The binder, a nanobody, covers a patch of helix, strand and loop on a bacterial DUF3850 domain-containing protein.

Target: MVHELKIWPEYFDAVEAGLKTFEIRQDDRGYKSGDVLTLREYDPTEQAYTGRALCRRVTYTSTFAQRAGYVVMALGNIDRSRVNVRTEQTIP

Starting nanobody: QVQLQESGGGLVQAGGSLKLSCTASGLTGEILAMGWFRQIARKKREFVASIATILGLTNYLDSVKGRFIISRDDAKNTLYLQMNSLKPEDTAVYYCAALIEYIRGGRPRYSTYWGQGTQVTVSS

Co-folded model of the target and the binder:
């Protein structure tokens, strides 16, 4: 399953850098191990997507010590066959 | 004010070991993740390792896997990096980072804080 989620630029940078290896979300979609998250950078000041995105695989989920209805998702590297998940938007 | 204080750097011979420490103080919220980054002269700051406090999730730069071990002492708010089998290529200033959640206007917010760095020098 693939889920598209908004993420603010500061949090996007932390995921990209490798510091933020998890996502905490209200479990409104039944997130499961093996699912893919497409994290689309959304600038709340400009109220627009920036054009950057990352894909991560959900490797593990847990509700331990979370508010009711929330899930923690561990994020792993993407499948290398998904070349379109890297959004480096450059003119070569 | 959140402050991160690194220690444990120094000069070591290739093949040697060092253990870095980073203590967080002045916390305004809950630490969600901590990590180590390094800056080699004239290059961009590079991710080395991270640990999330939730579930103890760890991640490593490929070139340090099996040599470096990240760990944390929750009671002391202290992050460690055990660096084994050190190579001259590991020479860098090592920085601690923490991702901290705080509540603002009734909503959770996240900020990343950085230490000032500790020098690690690995000689041949």
């Amino acid at each position: 399953m693939v889920h598209e989620l908004k993420i603010w630029p500061e949090y996007f940078d932390a995921v990209e850098a490798g510091l933020k290896t998890f996502e905490i979300r209200q479990d409104d979609r039944g997130y499961k191990s093996g699912d893919v998250l497409t994290l689309r950078e959304y600038d709340p000041t400009e109220q627009a997507y920036t054009g950057r995105a990352l894909c991560r695989r959900v490797t593990y989920t847990s509700t331990f010590a979370q508010r009711a209805g929330y899930v923690v998702m561990a994020l792993g590297n993407i499948d290398r066959s998904r070349v379109n998940v890297r959004t480096e938007q450059t003119i070569p | 004010q959140v402050q991160l204080q690194e220690s444990g750097g120094g000069l070591v011979q290739a093949g040697g070991s060092l253990k870095l420490s980073c203590t967080a103080s002045g916390l305004t919220g809950e630490i969600l993740a901590m990590g180590w980054f390094r800056q080699i002269a004239r290059k961009k700051r590079e991710f080395v390792a991270s640990i999330a406090t939730i579930l103890g999730l760890t991640n490593y730069l490929d070139s340090v896997k099996g040599r470096f071990i990240i760990s944390r002492d929750d009671a002391k708010n202290t992050l460690y990096l055990q660096m084994n089998s050190l190579k001259p290529e590991d020479t860098a200033v090592y920085y601690c980072a923490a991702l901290i959640e705080y509540i603002r206007g009734g909503r959770p917010r996240y900020s990343t804080y950085w230490g000032q760095g500790t020098q690690v020098t690995v000689s041949s």

Every structure here is modelled, and every verdict on binding is a prediction drawn from those models rather than a measurement. Numbering is sequential along each chain, not by an antibody scheme.

At the start, the binder's L32 and A52 touch target F22, and its F37, A97 and L99 surround target L19. In CDR2, binder L55 and L57 lie on the target's strands, while in CDR3, R109 and Y110 meet target W8 and Y11. All changes are made to the binder.

Q: How does the variant with I54P and Y110E compare with the starting design?

A: It is predicted to bind better and becomes the running best. In CDR3, E110 keeps the tyrosine's contact and backbone hydrogen bond with target Y11, and adds a salt bridge to target K20. In CDR2, P54 rests on target F22, whereas the isoleucine touched V72. Binder F37 loses contact with target L19. Pairing an acid with the lysine plausibly helps, but the proline may contribute too.

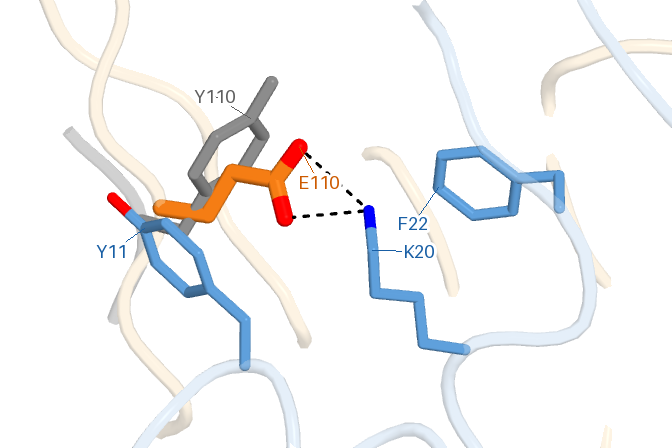
Y110E beside target Y11, K20 and F22, with the old side chain gray, the new one orange and target residues blue. Dashes in these pictures mark polar contacts in a single prediction; the text follows the consensus of the predictions, so the two can differ.

Q: Would T58I and P108Y strengthen the binder's grip?

A: Yes, the predicted grip strengthens, and both changes are carried forward. CDR3's P108 only grazed target Y11, while Y108 lies against target R67. Aromatic rings sit well along arginine side chains, which could explain the gain. Position 58 in CDR2 has no lasting target contact either way, though an indirect effect is possible.

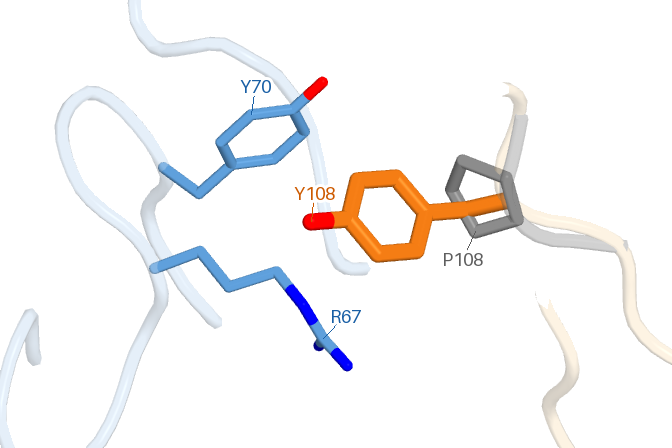
P108Y with target R67 and Y70.

Q: What is the net effect of L55N and A98G?

A: A large predicted loss, with no reliable bound arrangement, so the running best stands. Binder L55 covered target Y60, V72 and A74, a largely nonpolar surface that probably suits polar asparagine poorly. A98 hardly reached target L19, but glycine there could loosen the base of CDR3.

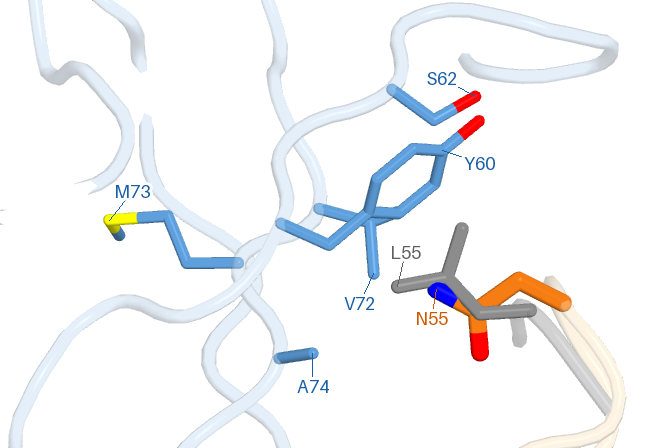
L55N near target Y60, S62, V72, M73 and A74.

Q: In which direction do S50G and A97R push binding?

A: Sharply downward in the model, and neither is kept. CDR2's S50 hydrogen-bonded to the backbone of target G18, whereas glycine merely brushes L19. R97 still touches target L19, as the alanine did, and gains a salt bridge to D13. Binder N59 picks up a hydrogen bond to G18 and F47 reaches target A17, but binder L99 comes away from L19. The new contacts apparently cannot make up for the disturbed fit around this target loop.

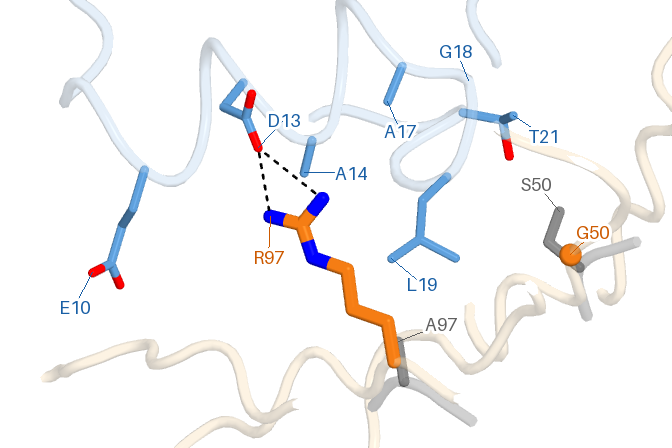
A97R and S50G with target E10, D13, A14, A17, G18, L19 and T21.

Q: What happens to binding when the binder carries R104E and S111H?

A: Binding probably improves, and this variant takes over as the running best. CDR3's S111 scarcely met target E10, while the longer histidine both leans on it and hydrogen-bonds to it. A donor suits that acidic residue and may account for the gain. Position 104 makes no persistent contact before or after, but the effect of reversing its charge is not tested separately.

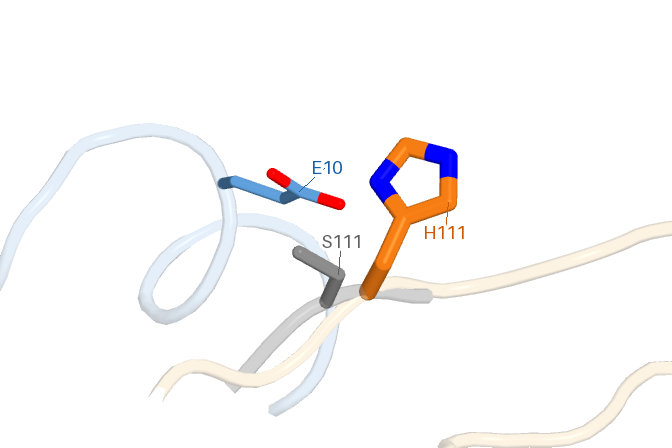
S111H next to target E10.

Q: How does the variant with T28N and T53S compare with the running best?

A: It probably matches the running best, which stays in place. Neither position 28 in CDR1 nor position 53 in CDR2 holds a steady contact with the target, before or after. That is consistent with mild polar swaps mattering little there.

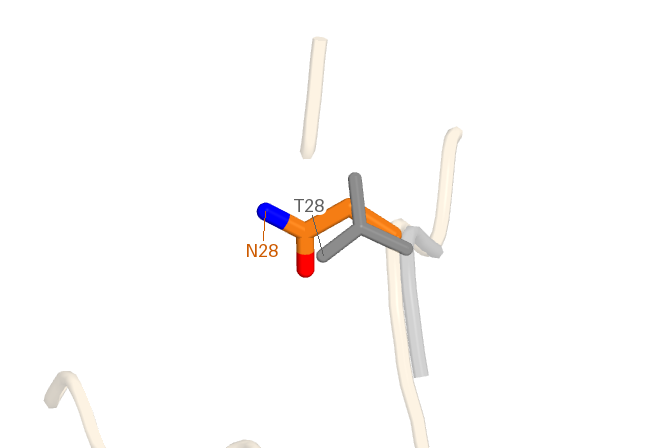
T28N, with no target residue near enough to draw.

Q: Would S50R and L55D tighten the hold on the target?

A: No, the predicted hold is far weaker, and both are dropped. The model cannot place the binder with confidence. Arginine may be too bulky where serine bonded to the backbone of target G18, and aspartate would put a charge where leucine covered target Y60, V72 and A74.

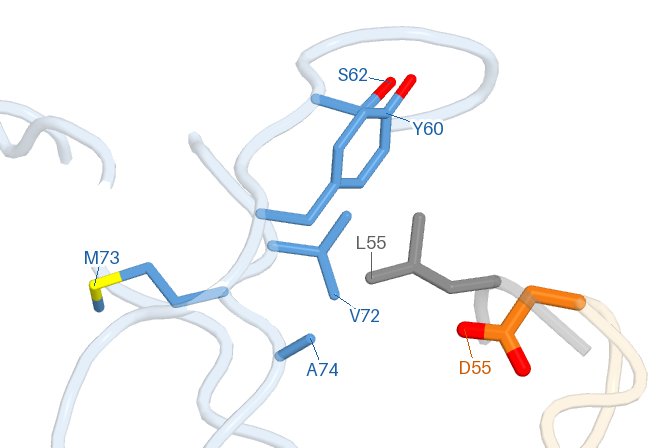
L55D laid onto the earlier design's pose, near target Y60, S62, V72, M73 and A74.

Q: What is the net effect of L99I and E110D?

A: A large loss is predicted, with no dependable pose, and the variant is set aside. Binder L99 touched target L19, K20 and F22, and isoleucine, which branches nearer the backbone, may fit that spot badly. Aspartate keeps E110's charge but is one carbon shorter, so it may struggle to reach target K20. Even chemically conservative changes can be costly in the model.

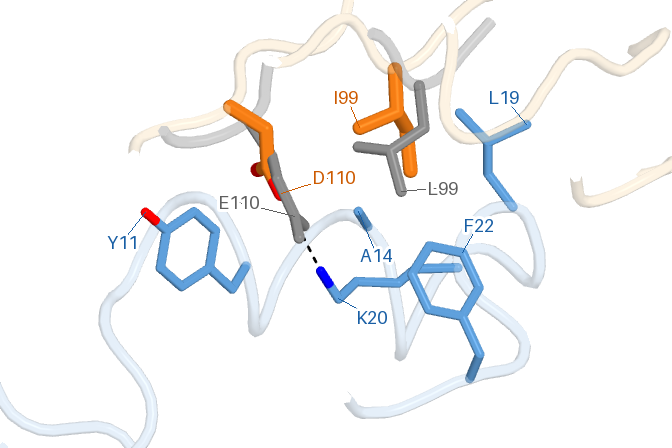
E110D and L99I with target Y11, A14, L19, K20 and F22.

Q: Which way do L55M and L99Y move binding?

A: Steeply downward, by prediction, so the running best remains. No convincing complex emerges. Methionine stays nonpolar but lacks leucine's branched shape against target Y60, V72 and A74, and tyrosine may crowd target L19, K20 and F22. Either change could be responsible.

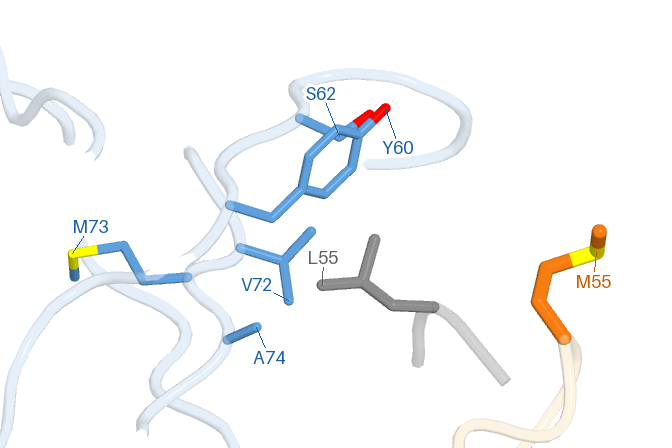
L55M laid onto the earlier design's pose, near target Y60, S62, V72, M73 and A74.

Q: What happens to binding with G35P and E110I?

A: It is expected to deteriorate greatly, and neither change is retained. The binder's placement becomes uncertain. G35, at the end of CDR1, made only glancing contact with target L19, but proline could distort the backbone there. Isoleucine cannot form E110's salt bridge with target K20.

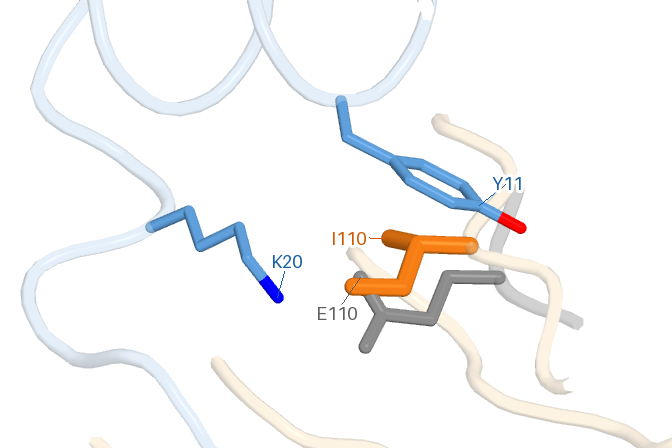
E110I laid onto the earlier design's pose, beside target Y11 and K20.

Q: How does the variant with P54E and A97K measure up to the running best?

A: It is predicted to fall far short and is discarded, with no trustworthy pose. Binder P54 lay on target F22, and A97 on target L19. Both changes bring long, charged side chains to nonpolar contacts, where shedding water is probably costly. Arginine at 97 also belonged to a much poorer variant.

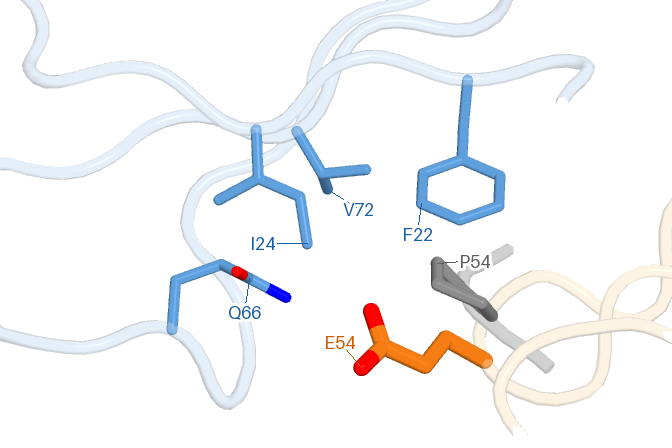
P54E laid onto the earlier design's pose, near target F22, I24, Q66 and V72.

Q: Would L57G and R109Y strengthen the grip?

A: No, the modelled grip weakens greatly, and the running best is unchanged. The model settles on no clear pose. Glycine removes the CDR2 side chain that covered target T21 and A74. R109 lay against target W8, and tyrosine may not reproduce the way an arginine lines an aromatic ring.

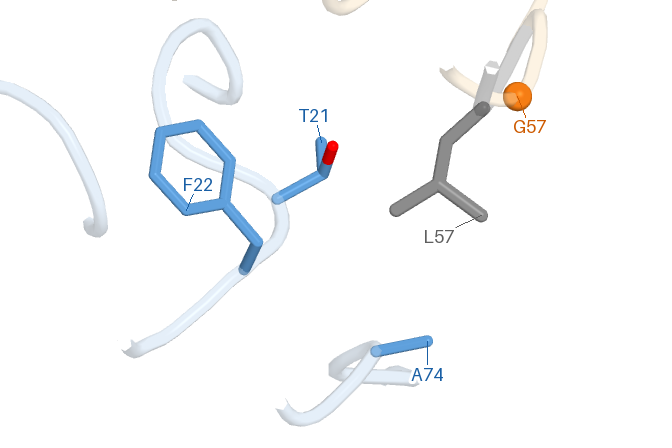
L57G laid onto the earlier design's pose, near target T21, F22 and A74.

Q: What do G35D and P54Y do to binding overall?

A: They bring a large predicted loss and are not kept. No bound arrangement is credible. Aspartate adds bulk and charge where glycine skimmed target L19. Tyrosine is much larger than the proline that met target F22, and may not fit or hold CDR2 in the same shape.

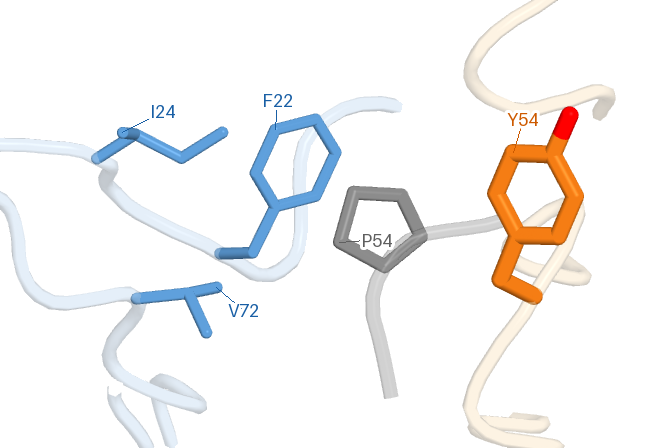
P54Y laid onto the earlier design's pose, near target F22, I24 and V72.

Q: In which direction do E110Y and H111S push binding?

A: Downward in the prediction, so E110 and H111 stay. Both changes restore starting residues. Y110 keeps the contact and backbone hydrogen bond with target Y11 but has no salt bridge to K20, and S111 gives up the histidine's hold on target E10. This supports the value of those polar contacts together, without ranking them.

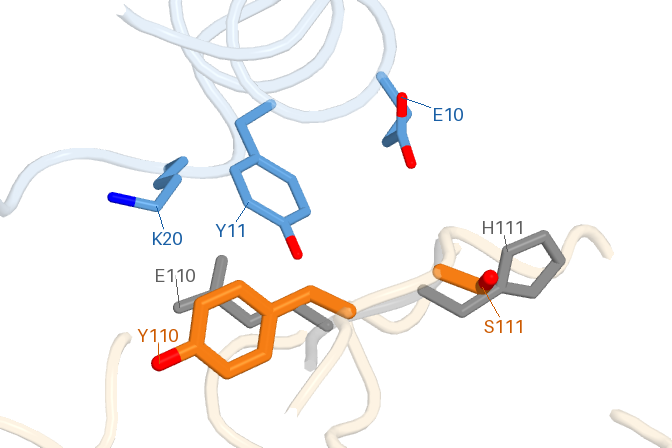
E110Y and H111S with target E10, Y11 and K20.

Q: What happens when the binder carries A33R and L99H?

A: Predicted binding deteriorates badly, and the variant is dropped. The model finds no secure placement. CDR1's small A33 touched target L19, where arginine probably lacks room. Histidine puts a polar ring in place of the leucine that spanned target L19, K20 and F22.

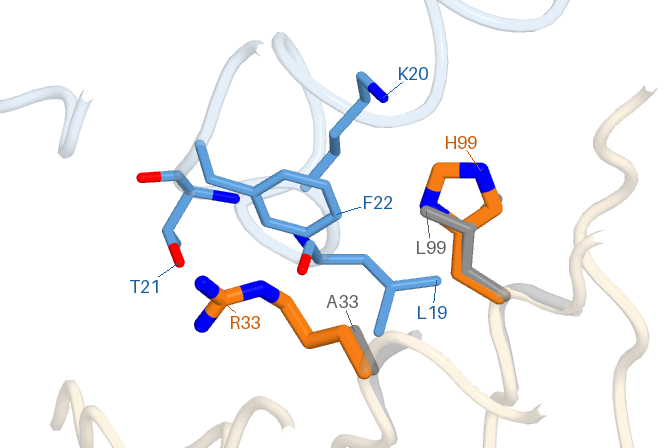
A33R and L99H laid onto the earlier design's pose, near target L19, K20, T21 and F22.

Q: How does the variant with A33V and E110V compare with the running best?

A: It is predicted to perform far worse and is not adopted. V33 adds target F22 to the alanine's contact with L19. V110 touches target E10 and Y11 but loses both the K20 salt bridge and the backbone hydrogen bond to Y11.

The whole binder shifts. Its L55 trades target A74 for F64, and its N59 gains contact and a hydrogen bond with target T21. Meanwhile, binder L32 leaves target F22, and S50 loses its bond to target G18. The added contacts seem a poor exchange for the original anchors.

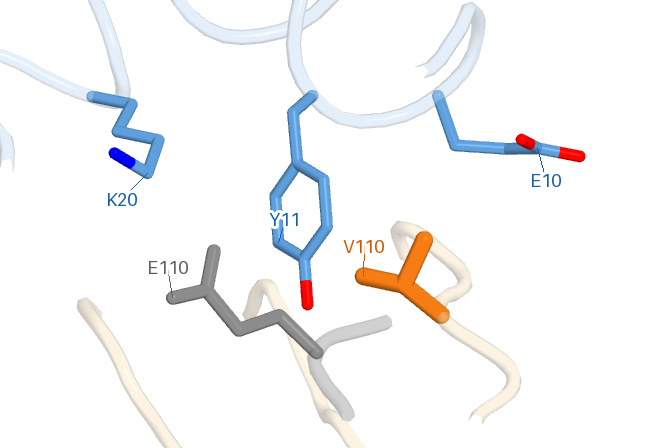
E110V with target E10, Y11 and K20.

Q: Would L57Q and N59K improve the hold?

A: No, the expected hold is far weaker, and both are left behind. The binder has no well-defined pose. Glutamine places a polar amide where leucine covered target T21 and A74. CDR2's N59 only just reached T21, so its contacts say little about the lysine's part.

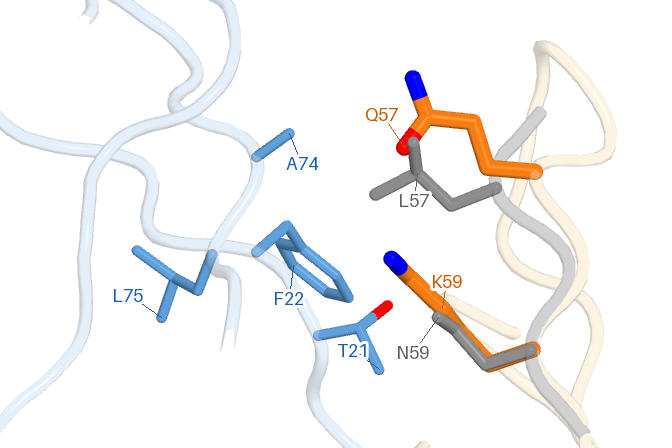
L57Q and N59K laid onto the earlier design's pose, near target T21, F22, A74 and L75.

The best design overall carries I54P, T58I, R104E, P108Y, Y110E and S111H. It is predicted to bind far better than the start, with moderate confidence in the modelled interface.

Final nanobody: QVQLQESGGGLVQAGGSLKLSCTASGLTGEILAMGWFRQIARKKREFVASIATPLGLINYLDSVKGRFIISRDDAKNTLYLQMNSLKPEDTAVYYCAALIEYIEGGRYREHTYWGQGTQVTVSS

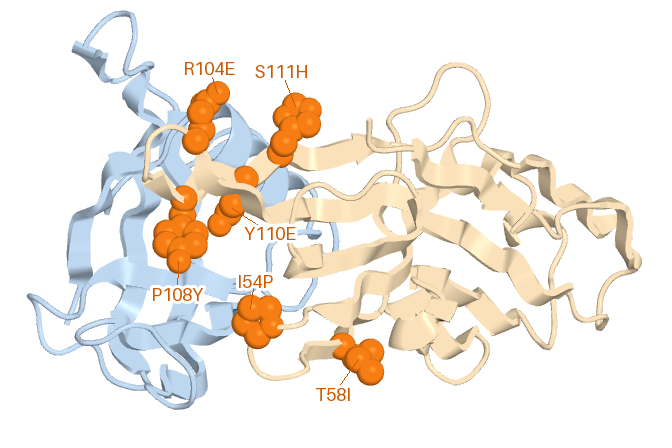
The final complex, with the target pale blue, the binder pale orange and side chains that differ from the start as orange spheres.

Q: What does this target want from a binder?

A: The predictions favor a close nonpolar fit around target L19 and F22, supplied by binder L32, A33, F37, A52, P54, A97 and L99. They favor leucines at 55 and 57 over the target's strands, and a small hydrogen-bond donor, S50, at the backbone of target G18. In CDR3, they favor a glutamate at 110 for target K20, a donor such as H111 for target E10, an aromatic Y108 against target R67, and R109 along target W8.

They argue against added bulk or charge at binder positions 33, 35, 50, 54 and 97, against replacing the leucines at 55, 57 and 99, and against shorter or uncharged residues at 110. Because every variant carries two changes, these single-position preferences remain inferences.